A phenylalanine, the last residue of a helical run within the binding site, was the landmark of this target, the N-terminal Ras-GEF domain of human Rap guanine nucleotide exchange factor 3. The binder was a nanobody (VHH). Every complex described here was modelled, and every binding outcome was a prediction rather than a measurement.

Target sequence: NRYTVMSGTPEKILELLLEAMGPDSSAHDPTETFLSDFLLTHRVFMPSAQLCAALLHHFHVEPAGGSEQERSTYVCNKRQQILRLVSQWVALYGSMLHTDPVATSFLQKLSDLVGRDTRLSNLLREQWPERRRCH

Starting nanobody: EVQLVESGGRLVRTGGSLRLSCAASGYTPGVRLLGWFRQAPGKEREVVAAIFRPSGTIWYADSVKGRFTISRDNAKNTVYLQMNSLKPEDTAVYYCARETYDPDSDYKYDGKLYWGQGTQVTVSS

Structure prediction before any mutation:
């Protein structure tokens, strides 16, 4: 019902989406709907391999300045945003994403990277559950 | 199957304006993207403007922001691109596109992308 106007490259759009998923301030906005629309149509702008590579790049970005605490907080928040985006991506595509070898490799690599961080590991389990009741 | 027909491309002078239309016909299931793309000679096809449904978010390439406006008329199943302040760099074949999906599917990933035949826009200096 409300239109948001954006501009930029596909990579810029991804960056803006990650930032829009940030802290609570506008928690009741339609960013969630745009995120799902972007993820469902991303192949028009950014094939899966490019999306995965861009997400890994953002996962490893380190800010150039700020205190040690500020940098650590920035990195942790960015990684949480990436995990939320990936969780939505998996939820939207369901089991069919697991037949894409590029996506599968990326998901495994991301799981390995976050395995040492309990907060991030919990996000992964919630959104990428082992199939306990497979039918 | 969706069929898309662009119209309105022509020669215009720098600074001029042009409105492109893209009419859709045939079966149109769920639509999640309506867009305009362009391909200049020797270059890859690029996104110019898009409407993401159902969010309604509108996206523009930086090169056209402020000059181009995408809009739609759902009753006529038509998408428009209003192009103002045209520059020689806007010379290209313009294509409309739609991504559709089966609304009854549990898996939304297999959307289909449909393209029109294209309409030539030429901007003279």

Numbering ran sequentially along each chain, with no antibody scheme, making that phenylalanine target F45. The starting nanobody, the first running best, could not be placed reliably on the target.

## Design 1: P54R

The CDR2 substitution P54R in the binder greatly strengthened predicted binding. The nanobody now took up a defined position, with R54 just grazing target T33, S36 and D37. Such light contact hardly explained so large a gain. Removing proline may have freed the loop backbone, and a positive side chain may have suited the acidic target D37. P54R was carried forward.

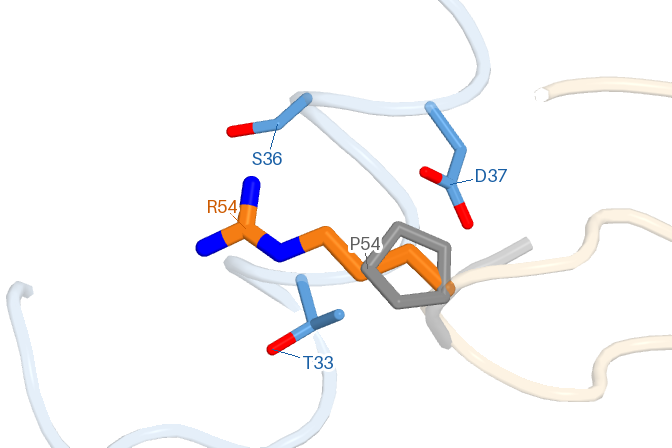
P54R beside target T33, S36 and D37, with the old side chain gray, the new one orange and target residues blue. Each close-up shows one of several predicted models, with close polar atoms joined by dashes; the text counts only contacts that most of the models share.

## Design 2: T57I

With T57I in place in CDR2, the target was predicted to be engaged about as well as by the running best. Isoleucine lay against target M6 and F34, as threonine had. Binder R54 gained a salt bridge to target D37, but binder W59 lost its hold on target G8, P10 and F45, so gains and losses may have cancelled. The substitution was not kept.

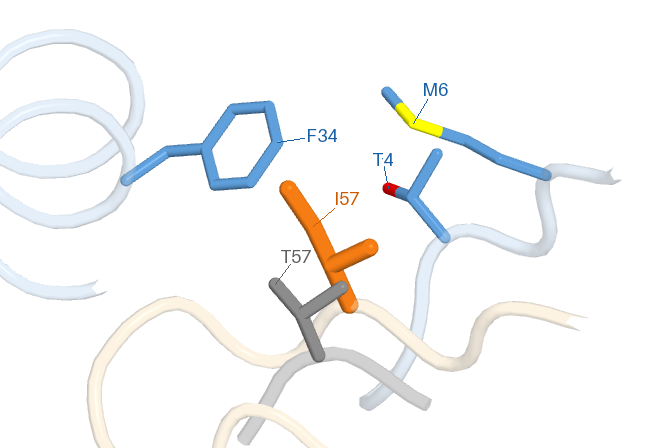
T57I with target T4, M6 and F34.

## Design 3: W59N

For predicted binding, W59N in CDR2 was very harmful. The tryptophan had rested against target S7, P10, I13 and F45 while hydrogen bonding to the backbone of target G8. With asparagine, no reliable binding position remained. A small polar amide presumably could not stand in for an indole across this largely nonpolar patch, and W59 stayed.

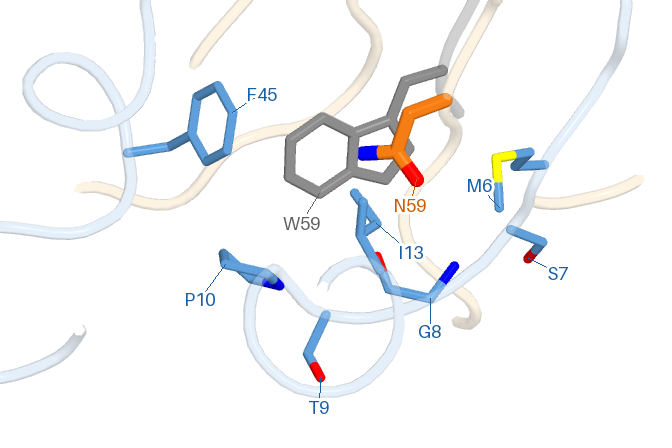
W59N with target M6, S7, G8, T9, P10, I13 and F45.

## Design 4: R32Y and T57I

Carrying R32Y in CDR1 and T57I in CDR2, the modelled complex appeared slightly less stable than the running best. Both positions kept their partners, target L40 for Y32 and target M6 and F34 for I57. Elsewhere, binder L33 and V47 left target F45, and binder F52 traded target F34 for T41. That loss of aromatic partners may have accounted for the small decline. The pair was dropped.

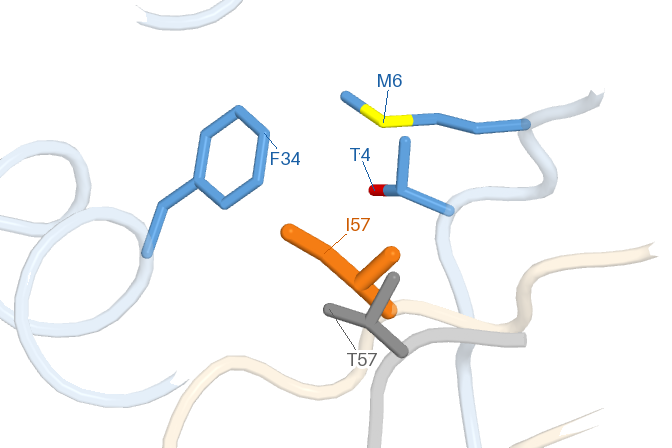
T57I near target T4, M6 and F34.

## Design 5: D110G

The CDR3 substitution D110G slightly strengthened predicted binding. Aspartate had only brushed target R43, and glycine made no lasting contact. Its neighbour, binder Y109, however, settled onto target L40 and L92, while binder V47 left target F45. The flexibility of glycine may have let the tyrosine reach those leucines. D110G joined the running best.

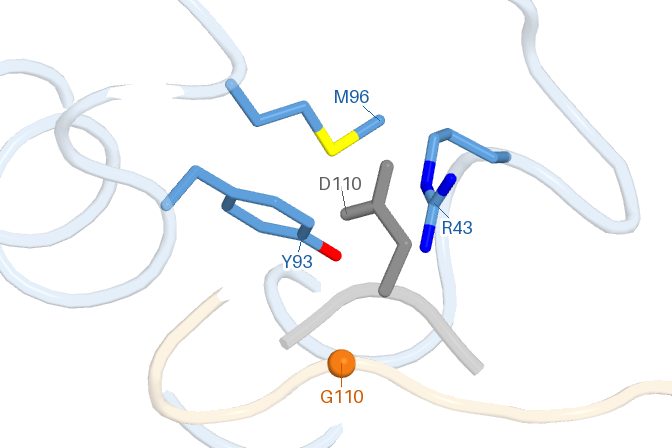
D110G with target R43, Y93 and M96.

## Design 6: F52Y, G56V, E99R and Y107I

With F52Y and G56V in CDR2 and E99R and Y107I in CDR3, predicted engagement of the target was far worse than by the running best. Previously, binder F52 had lain against target F34, D37 and F45, E99 against target V44, and Y107 against target S95 and M96, while G56 skimmed target Y3 and T4. Afterwards the nanobody could not be positioned with confidence. No single substitution could be blamed, and all were discarded.

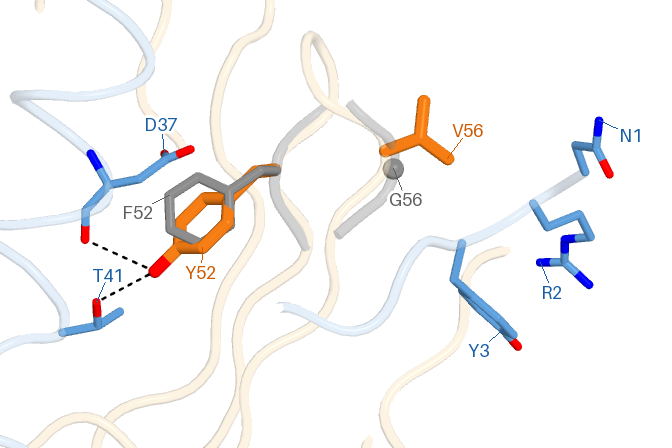
F52Y and G56V, with the old binder laid onto the new pose, near target N1, R2, Y3, D37 and T41.

## Design 7: R32I, R54H, I58W and Y109M

For predicted binding, the combination of R32I, R54H, I58W and Y109M, spread over all three CDRs, was very harmful. Binder I32 touched target L40 and T41, H54 hydrogen bonded to target D37, and W58 preserved the backbone pairing with target T4 and M6. Binder M109 exchanged target L40 and L92 for R43 and M96. Binder F52 also lost target F34, and W59 lost target P10. The new hydrogen bonds apparently did not repay the disturbed packing, though the cause was not isolated. None was kept.

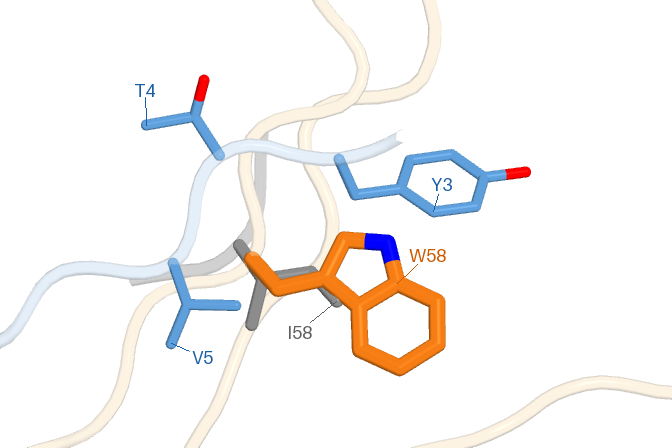
I58W with target Y3, T4 and V5.

## Design 8: R32F and Y109V

Carrying R32F and Y109V, the modelled complex appeared far less stable than the running best. Binder position 32 moved from target L40 to T41, while V109 still reached target L40 and L92 and added Y93. Among scattered changes elsewhere, binder W59 lost target P10 and E99 lost target V44. The contacts did not readily explain so large a fall, and the running best stood.

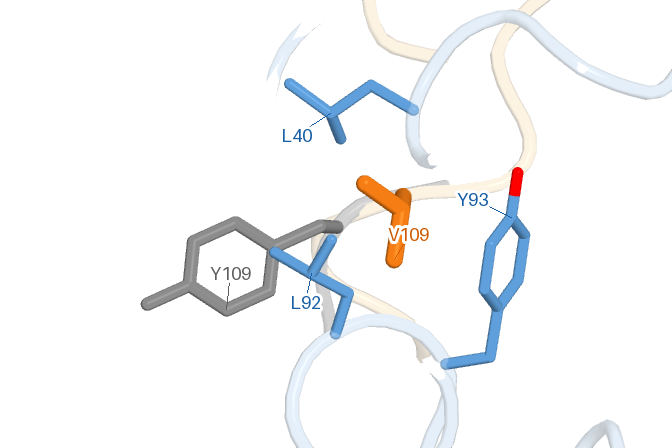
Y109V with target L40, L92 and Y93.

## Design 9: L33W and W59I

L33W in CDR1 and W59I in CDR2 of the binder together greatly weakened predicted binding. W33 added target V44 to leucine's contacts with T41 and F45. I59 retained target P10 and F45 but lost S7, I13 and the G8 hydrogen bond. The nanobody shifted, bringing its R32 close to the likewise positive target R43. Extra bulk at one position evidently did not replace bulk removed at the other, and both substitutions were dropped.

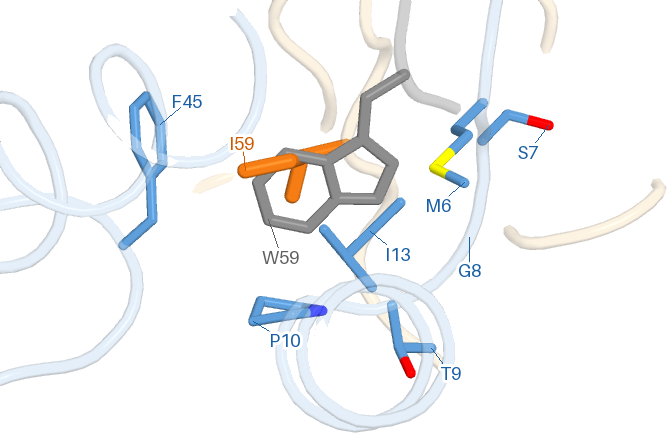
W59I with target M6 through P10, I13 and F45.

## Design 10: Y107D

With Y107D in place in CDR3, the target was predicted to be engaged about as well as by the running best. Tyrosine had leaned on target S95 and M96. Aspartate touched target Y93 and M96 and hydrogen bonded to S95 and to the backbones of S95 and M96. Those bonds may only have offset the cost of taking a charge out of water. Y107 was retained.

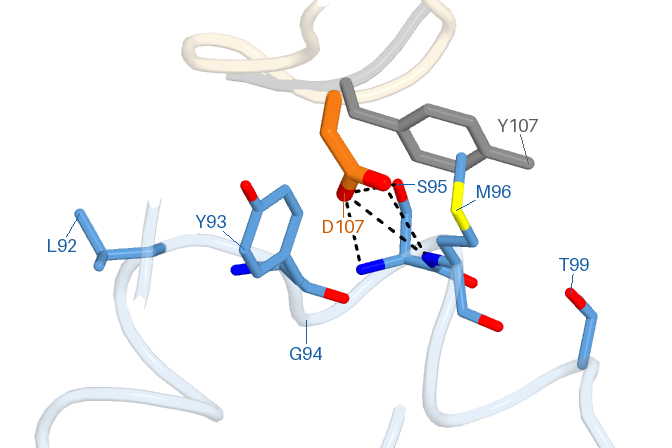
Y107D with target L92 through M96 and T99.

## Design 11: W59L

For predicted binding, W59L was harmful. Of tryptophan's target partners, leucine kept only I13, giving up S7, P10, F45 and the G8 hydrogen bond. New contacts from binder D62 and K65 to target G8 and S7 did not compensate. Hydrophobicity alone seemed insufficient here, and W59 stayed.

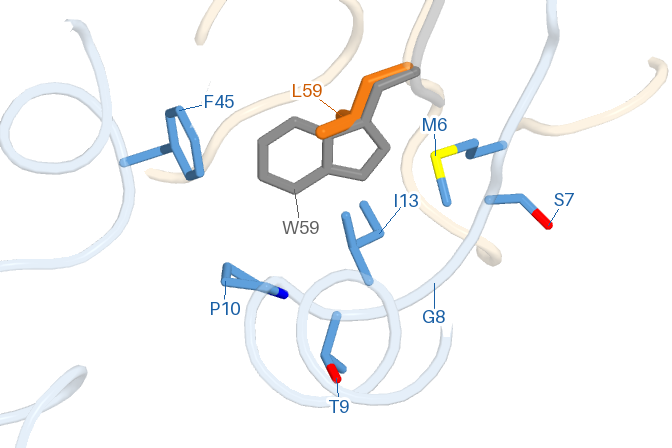
W59L with target M6 through P10, I13 and F45.

## Design 12: T57I and I58L

Carrying T57I and I58L in CDR2, the modelled complex appeared more stable than the running best. Binder I57 held target M6 and F34 but released T4. Binder L58 kept the backbone hydrogen bonds to target T4 and M6, while its packing moved from target Y3 to V5. Leucine may have fitted better alongside this target strand. T57I alone had been neutral on an earlier background, but I58L was never tried alone, so the gain belonged to the pair. Both were carried forward.

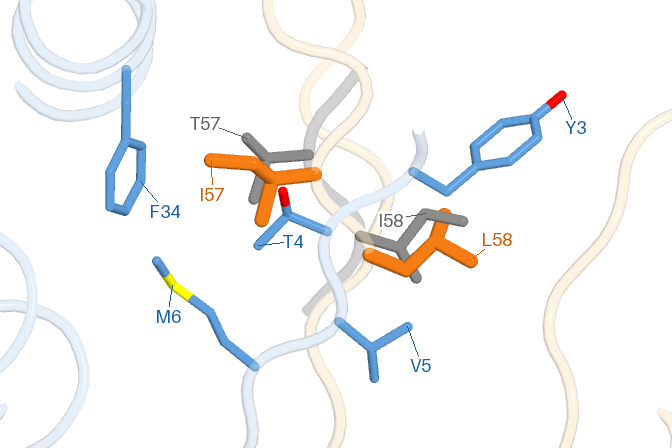
I58L and T57I with target Y3, T4, V5, M6 and F34.

## Design 13: Y109Q

The CDR3 substitution Y109Q greatly weakened predicted binding. Packing against target L40 and L92 gave way to a backbone hydrogen bond to target R43. The disturbance spread, as binder L33 lost target F45, F52 lost target F34, and W59 lost its bond to target G8. The aromatic ring may have helped seat the whole nanobody in a way polar glutamine could not. Y109 stayed.

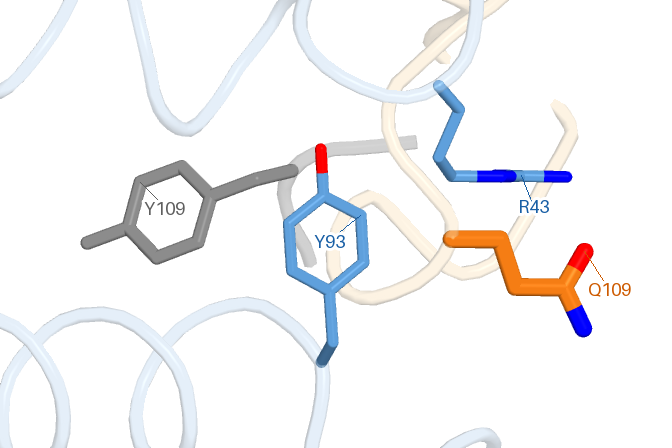
Y109Q, with the old binder laid onto the new pose, near target R43 and Y93.

## Design 14: W59Y

With W59Y in place, predicted engagement of the target was far worse than by the running best. Tyrosine preserved the hydrogen bond to target G8 and the contacts with I13 and F45, but missed S7 and P10. The full shape of the indole seemed to matter, although the contacts did not explain why tyrosine cost so much while keeping more of them than leucine had. It was not kept.

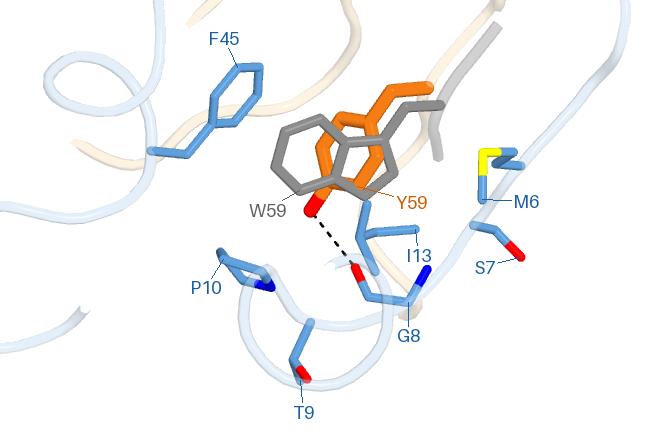
W59Y with target M6 through P10, I13 and F45.

## Design 15: R32Y, R53G, E99V and L113E

For predicted binding, R32Y in CDR1, R53G in CDR2, and E99V and L113E in CDR3 were together beneficial. Binder V99 touched target T41 as well as V44, plausibly suiting their methyl groups better than glutamate had. Binder Y32 stayed on target L40, E113 stayed on target V44, and G53 remained at the fringe of target D37. Binder R54 gained a salt bridge and a backbone hydrogen bond to that aspartate, while Y109 moved from target L40 and L92 to M96. The individual contributions could not be separated, and all four were carried forward.

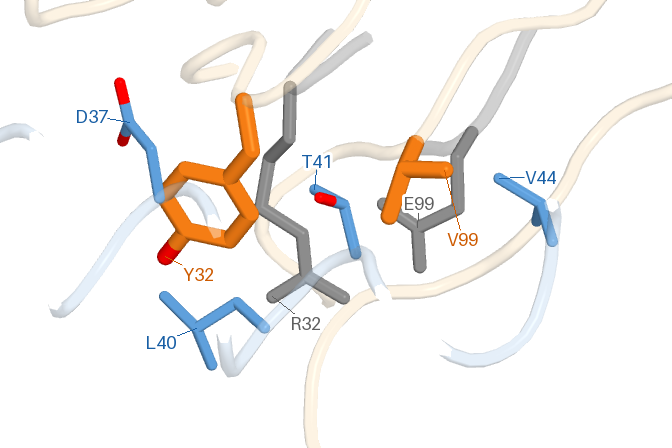
E99V and R32Y with target D37, L40, T41 and V44.

## Design 16: L33H

Carrying L33H in CDR1, the modelled complex appeared far less stable than the running best. Leucine had sat against target T41 and F45. Histidine instead hydrogen bonded to target D37 and touched L40 and T41, leaving F45. Binder W59 also lost target F45 and its bond to G8. The polar contact apparently could not pay for loosening this hydrophobic cluster, and L33 stayed.

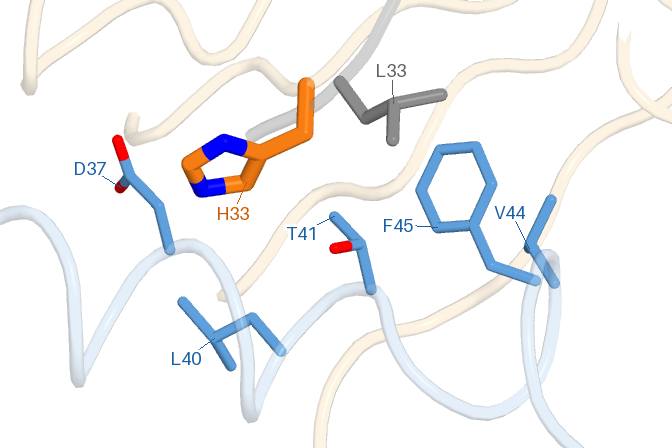
L33H with target D37, L40, T41, V44 and F45.

## The final design

Design 15 was the overall best, with a confidently modelled interface and far better predicted binding than the start. It carried R32Y, R53G, P54R, T57I, I58L, E99V, D110G and L113E.

Final sequence: EVQLVESGGRLVRTGGSLRLSCAASGYTPGVYLLGWFRQAPGKEREVVAAIFGRSGILWYADSVKGRFTISRDNAKNTVYLQMNSLKPEDTAVYYCARVTYDPDSDYKYGGKEYWGQGTQVTVSS

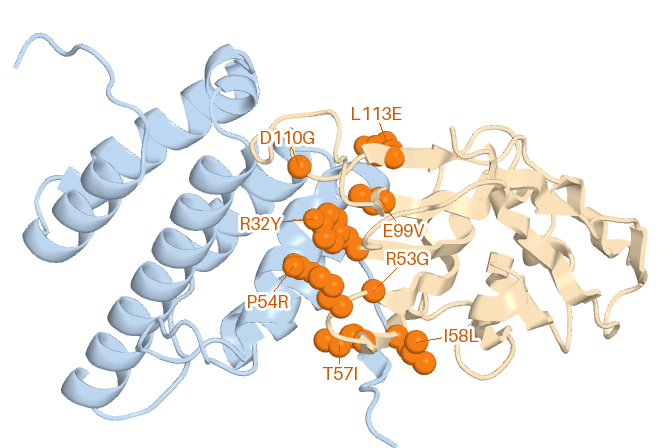
The whole final complex, with the target pale blue, the binder pale orange and side chains that differ from the start as orange spheres.

## What the predictions favored

The predictions favored a hydrophobic cluster around target F45, built from binder L33, F52 and W59. Tryptophan at 59 was the clearest preference, spanning target P10, I13 and F45 while bonding to the G8 backbone. Beside it, binder L58 and Y60 paired through their backbones with target T4, M6 and G8, and binder I57 covered target M6 and F34.

Along the helix, the favored binder met target D37 with arginine at 54 and a hydrogen bond from S55, and surrounded target V44 with its own F37, V99, E113 and W115. In CDR3, tyrosine was preferred at 109, even as its partners changed, and glycine slightly so at 110, while 107 tolerated aspartate.

The predictions argued against proline at binder 54, smaller side chains at 59, histidine at 33 and glutamine at 109. More generally, they disfavored gaining a hydrogen bond at the expense of the packing around target F45.